The target is a bacterial nucleotidyltransferase domain protein.

Target sequence: MAEQISERLIEELKEVVTEFLRDYDVKVILFGSRARKDHHTGSDIDIGLIPYSVLDQSIITLLREKVEQLNIPYKVEIIDFSKTSKSFQKEALKEAVIWKD

Starting minibinder sequence: QHKVTLKEVKKELKKLLKLHKKVASLKKKYGIDNDLTNAFAKRSTEAVKEIKKNAKEGKDLKRTHRKALIWQNKFRFYIEVLKLDHAEQLKAQQ

Predicted starting complex, target first:
């Protein structure tokens, strides 16, 4: 029961994030331990935003607020890849699961 | 007016603390130990601690009020999760 609920909550997270960003020119990925499927109990959920064009910071703030309302028990990290190093991006993308392209 | 008073924050904090105790009590009473509810227990304790601190300091009252309402809803949801897990335990014992 709890595992099925957890999977459904993560799928809801994916739906909320991708729907919120549907009209923005941004790639959305799951990365980190949950994408690699080597996560531990309580591991963070790492979401990467890879903008193809300029994405207003206010949009990311509103997205974070929307996600905060969800019944997700794990910490959700929303990371703007336009503000990360190339080496970080390369590492994250090796194992990424694409949520929106 | 959309101004939030300290009195309003403390009112919602009181409701939140009752729900927090209820979740903790049910988890213990039912002996539930799984990834989902353990992660929720950890995050909720951190959130309640932050909300209490901000209410005491009188800081960010609008945001603190909003967080108290959000966490009340999360606690209500997880009370139902705990009841469902307990029902599964009872089925497994039969």
């Amino acid at each position: 029961m709890a595992e099925q609920i957890s999977e459904r909550l993560i799928e809801e997270l994916k739906e909320v994030v991708t729907e919120f960003l549907r009209d923005y020119d941004v790639k959305v990925i799951l990365f980190g331990s949950r994408a690699r499927k080597d996560h531990h109990t309580g591991s963070d959920i790492d979401i990467g935003l890879i903008p193809y064009s300029v994405l207003d910071q206010s949009i990311i703030t509103l997205l974070r607020e929307k996600v905060e309302q969800l019944n997700i028990p794990y910490k959700v990290e929303i990371i703007d890849f336009s503000k990360t190093s190339k080496s970080f991006q390369k590492e994250a993308l090796k194992e990424a699961v694409i949520w929106k392209d | 007016q959309h101004k939030v008073t300290l009195k309003e924050v403390k009112k919602e904090l009181k409701k939140l603390l009752k729900l927090h105790k209820k979740v903790a009590s049910l988890k213990k009473k039912y002996g539930i130990d799984n990834d989902l509810t353990n992660a929720f227990a950890k995050r909720s304790t951190e959130a309640v601690k932050e909300i209490k601190k901000n209410a005491k300091e009188g800081k960010d009252l609008k945001r603190t009020h909003r967080k108290a309402l959000i966490w009340q809803n999360k606690f209500r949801f997880y009370i139902e999760v705990l009841k469902l897990d307990h029902a599964e335990q009872l089925k497994a014992q039969q």

All structures and effects on binding described here are computed predictions, and none has been measured.

The first mutant combines N34F and K74Y. The binder's Asn34, in a loop, rests against target Ala2, while its Lys74, in helix 3, hydrogen-bonds to the backbone of target Glu68 and Leu70. The pair is predicted to be severely damaging, and the starting design remains the running best. No reliable pose emerges. Lysine's amine suits the free carbonyls where a target helix ends, and tyrosine probably cannot replace it, though Phe34 may also contribute.

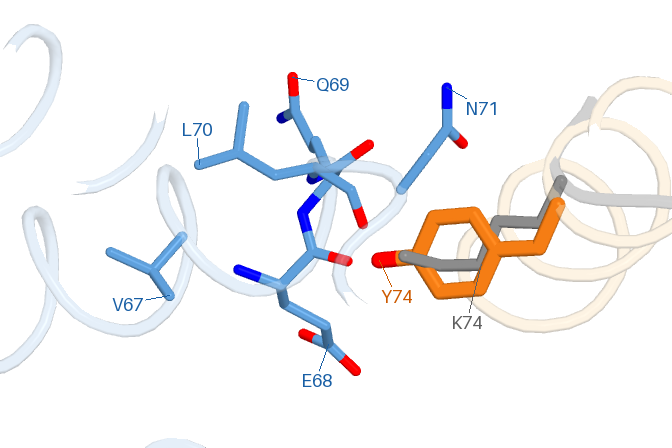
K74Y overlaid on the earlier pose near target Val67 to Asn71, with the old side chain gray, the new one orange and target residues blue. The close-ups each come from a single predicted structure, whose polar contacts are dashed; the text follows the consensus of the predictions, so the two can differ.

D35S and K74V replace the helix 2 aspartate that lies against target Thr41 and the same backbone-binding lysine. This mutant ranks far lower, and its placement is uncertain. Valine's side chain cannot donate hydrogen bonds, which is a plausible cause, but the effect of Ser35 cannot be separated out.

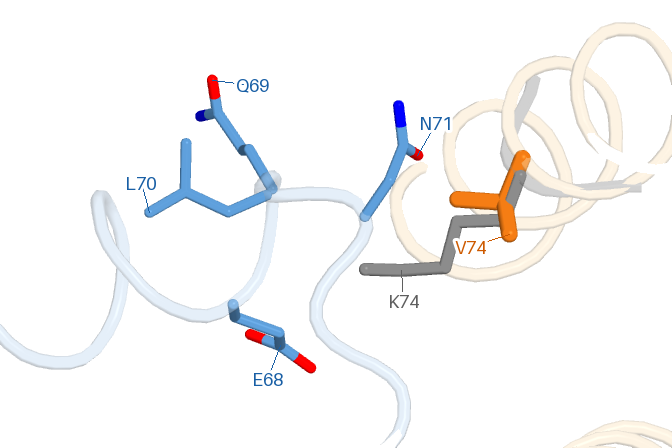
K74V overlaid on the earlier pose, beside target Glu68 to Asn71.

L36Y and A39V both alter helix 2, where Leu36 nestles among target Ala2, Ile5, Ser6 and Pro73, and Ala39 meets Pro73 and Tyr74. Together they are predicted to be very damaging, leaving no dependable model of the complex. Both side chains grow, so either might crowd a close fit.

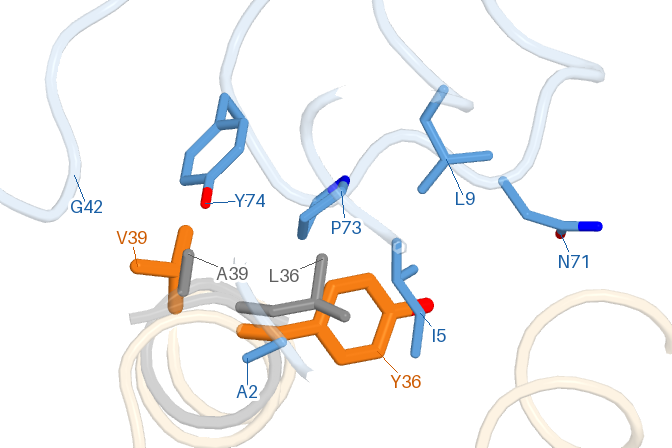
L36Y and A39V among target Ala2, Ile5, Pro73, Tyr74 and their neighbors.

K74Y is next paired with Y78I. Beside Lys74's bonds to target Glu68 and Leu70, binder Tyr78 leans on target Asn71 and hydrogen-bonds to its backbone. The mutant ranks much lower and has no convincing pose. Isoleucine lacks tyrosine's hydroxyl, so two neighboring links to the target backbone may be lost at once.

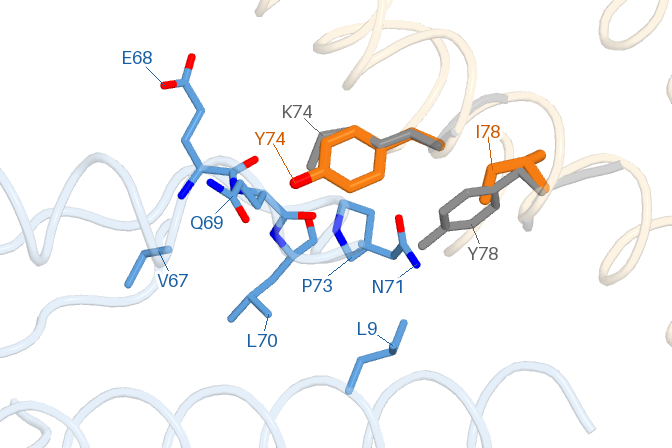
K74Y and Y78I overlaid on the earlier pose, near target Leu9, Val67 to Asn71 and Pro73.

F40G removes a helix 2 ring that only grazes target Pro73. On its own, it is predicted to be highly damaging, and the binder cannot be placed reliably. So light a contact hardly explains this. The ring may support the binder's own fold, and glycine tends to destabilize helices.

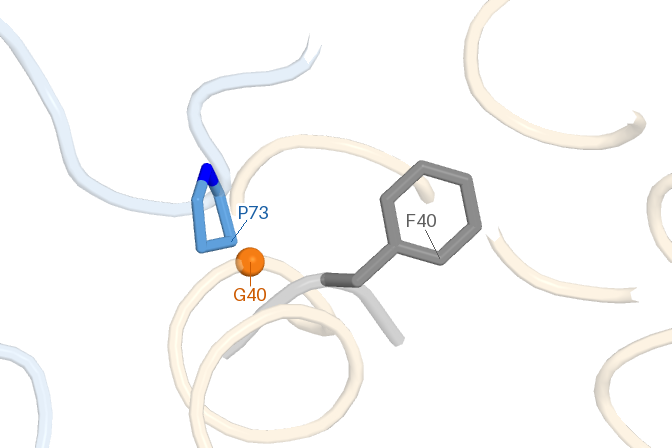
F40G overlaid on the earlier pose, next to target Pro73.

E88L changes a glutamate late in helix 3 that lies against target Met1. The mutant ranks lower. Leu88 still meets Met1, but binder Leu36 loses target Ser6 and binder Val81 loses target Ile5. A polar side chain may suit this spot better, with leucine perhaps nudging the binder out of position.

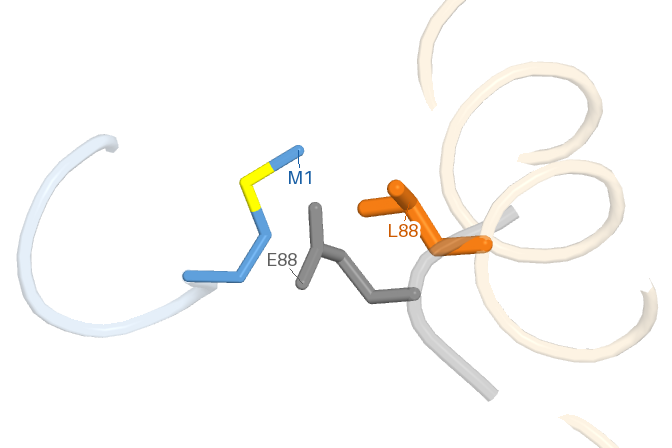
E88L beside target Met1.

L84H replaces a helix 3 leucine that just brushes target Met1. It ranks far below the running best, with no trustworthy pose. The contacts offer little explanation, although a polar ring might disturb packing within the binder.

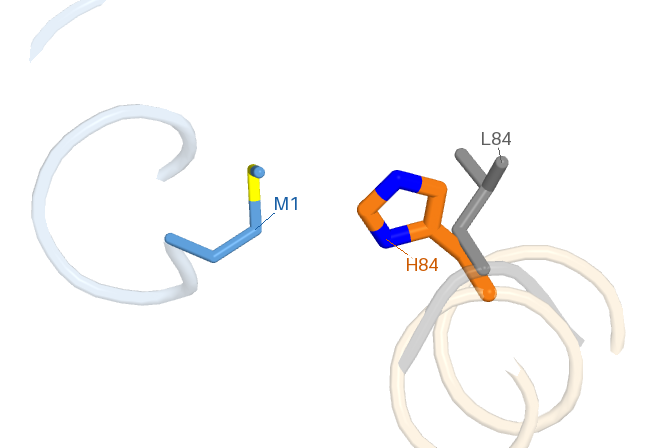
L84H beside target Met1.

A39S and L84D alter the alanine against target Pro73 and Tyr74 and the leucine at the edge of Met1. The combination is predicted to be strongly damaging, and the docking is unresolved. Both mutations add polarity to nonpolar positions. Asp84 would fit the pattern suggested by His84, but Ser39 could share the blame.

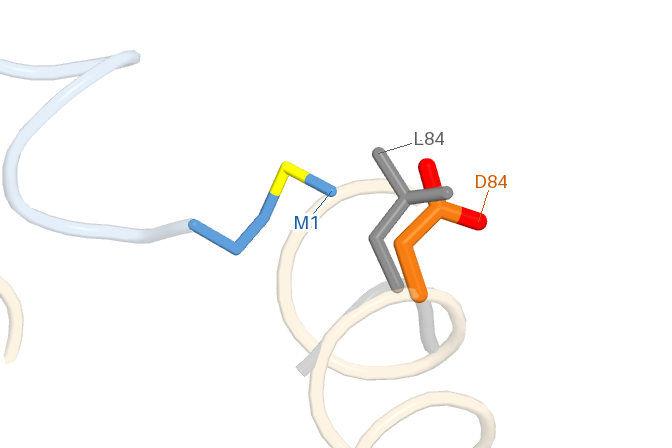
L84D overlaid on the earlier pose, near target Met1.

F40V and K74T exchange the ring skimming target Pro73 and the lysine bonded to Glu68 and Leu70 for short, branched residues. This mutant ranks far lower and yields no credible complex. Threonine is polar but probably too short to reach that backbone, and valine fills much less space than phenylalanine.

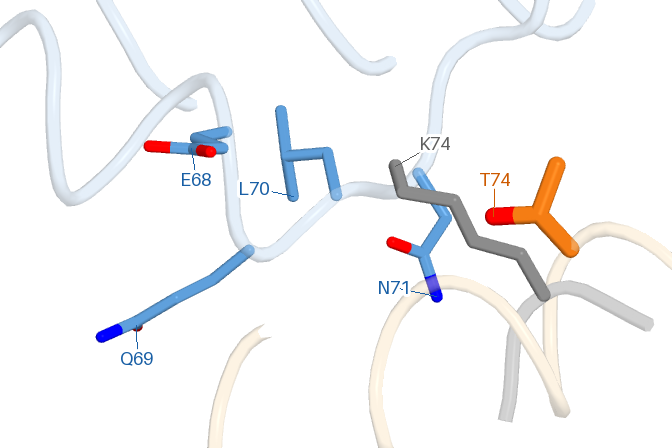
K74T facing target Glu68 to Asn71.

Y30W and L36M change a helix 1 tyrosine with no persistent target contact and the leucine among target Ala2, Ile5, Ser6 and Pro73. The pair is predicted to be highly advantageous and becomes the running best, so both mutations carry forward. Met36 keeps the same partners and Trp30 makes no lasting contact, so the contacts do not explain the gain. Flexible methionine may fit where rigid tyrosine would not, or tryptophan may steady the binder's fold. Neither is tested alone.

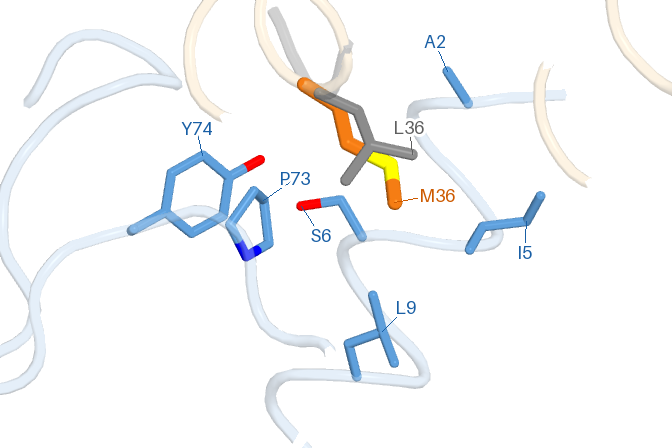
L36M among target Ala2, Ile5, Ser6, Leu9, Pro73 and Tyr74.

E50K reverses a charge on helix 2, at a position without any stable target contact. It is predicted to be tolerated, ranking about level with the running best, and is not kept. Lys50 also stays clear of the target, which probably explains the indifference.

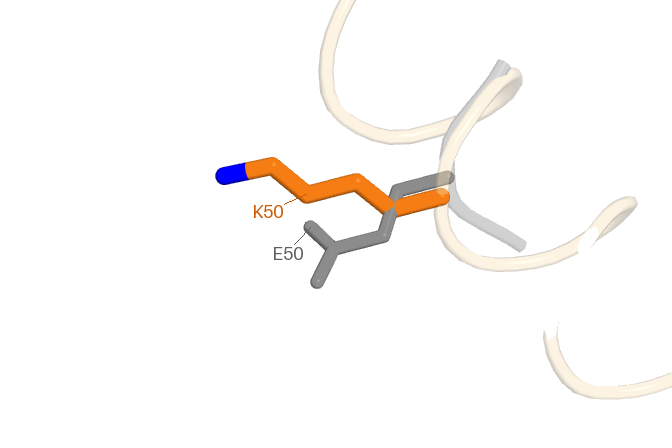
E50K, with no target residue near enough to be drawn.

R66H and I70M lie in helix 3. Binder Arg66 forms a salt bridge with target Glu68 and a hydrogen bond to the backbone of Glu65, while Ile70 rests on target Gln69. The mutant ranks about the same, so the running best stands. His66 merely grazes Gln69, but Met70 covers both Glu68 and Gln69, and binder Lys74 gains a bond to the Gln69 backbone. These gains may offset the lost arginine, or the salt bridge may matter little.

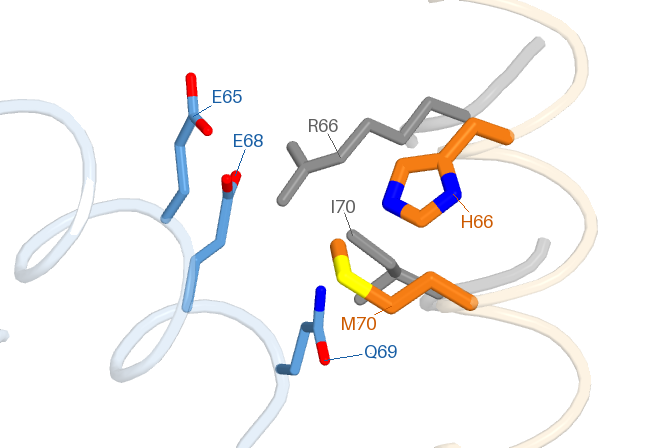
R66H and I70M beside target Glu65, Glu68 and Gln69.

D85L replaces a helix 3 aspartate that makes only glancing contact with target Met1 and Ala2. It is predicted to be advantageous and joins Y30W and L36M in the running best. Leu85 sits firmly against both residues, and their nonpolar side chains probably suit leucine better than a carboxylate. Elsewhere, binder Phe40 settles onto target Pro73 and Arg66 onto Glu65, while Val81 loses target Ile5.

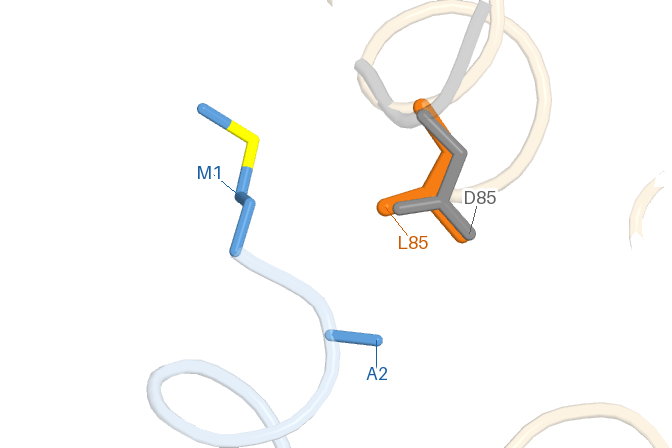
D85L beside target Met1 and Ala2.

F40L and F77V remove two binder rings, one now resting on target Pro73 and the other, in helix 3, on Leu9 and Asn71. The mutant ranks much lower, with no reliable pose. Smaller side chains may leave gaps at either site. The result agrees with the other replacements of Phe40, so Phe77's own importance remains uncertain.

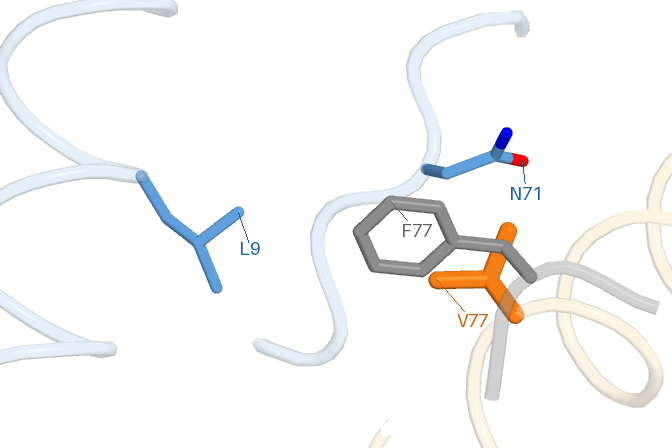
F77V near target Leu9 and Asn71.

L84A and E88Q change the leucine that brushes target Met1 and the glutamate that lies against it. They are predicted to be tolerated, with little change in rank, and are not carried forward. Both new residues touch Met1 only lightly. Although the background now differs, the results suggest that position 84 needs nonpolar character more than bulk, and position 88 polarity more than charge.

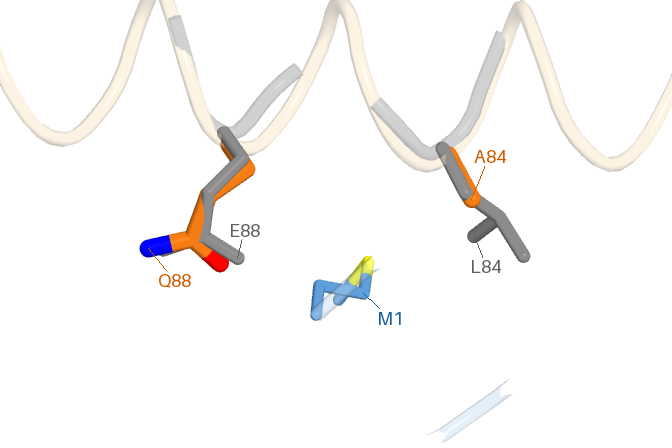
L84A and E88Q beside target Met1.

N73G and K74L replace a helix 3 asparagine that skims target Asn71 and the lysine bonded to the Glu68 and Leu70 backbone. The pair is predicted to be severely damaging, and no dependable pose is found. Leucine cannot make those bonds, and glycine may loosen the helix as well.

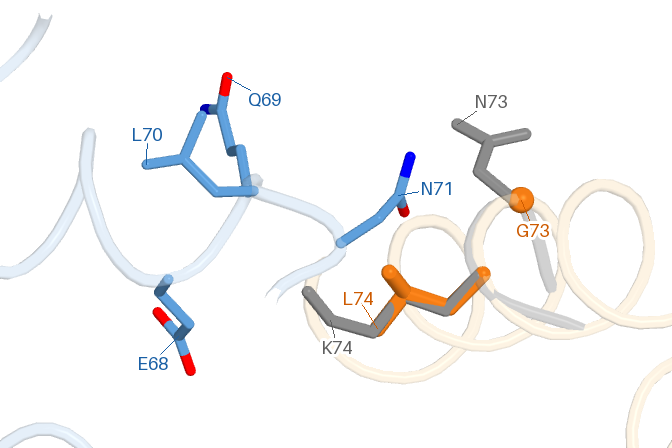
N73G and K74L overlaid on the earlier pose, near target Glu68 to Asn71.

The best design overall carries Y30W, L36M and D85L. It ranks far higher than the start, and its interface is predicted with confidence.

Final sequence: QHKVTLKEVKKELKKLLKLHKKVASLKKKWGIDNDMTNAFAKRSTEAVKEIKKNAKEGKDLKRTHRKALIWQNKFRFYIEVLKLLHAEQLKAQQ

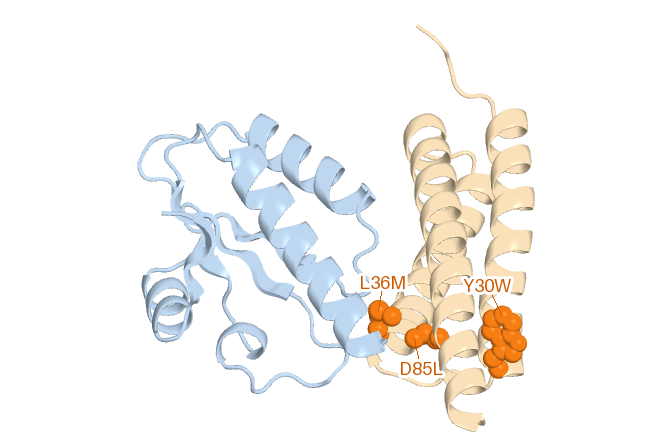
The final complex, with the target pale blue, the binder pale orange and the side chains that differ from the start as orange spheres.

Against this target, the predictions favor nonpolar cover for its N-terminal residues and the surface around Pro73. On the binder, that means leucine at 85 against target Met1 and Ala2, and methionine at 36 among Ala2, Ile5, Ser6 and Pro73, accompanied by Trp30. The favored design also keeps a small Ala39 against target Tyr74, Phe40 on Pro73, and Phe77 on Leu9 and Asn71.

The predictions also favor hydrogen-bond donors for the target's backbone: binder Lys74 to Glu68 and Leu70, and Tyr78 to Asn71. Every mutant lacking Lys74 ranks far lower, though each has a second mutation. In the final model, binder Arg43 adds a bond to the Ile72 backbone, Asp35 bonds to Thr41, and Arg66 and Lys67 form salt bridges with Glu68. Binder positions 50, 66 and 70 appear to allow some variation. The changes the predictions disfavor are shrinking Phe40, making position 84 polar, putting leucine at 88 and, less certainly, enlarging 36 and 39 together.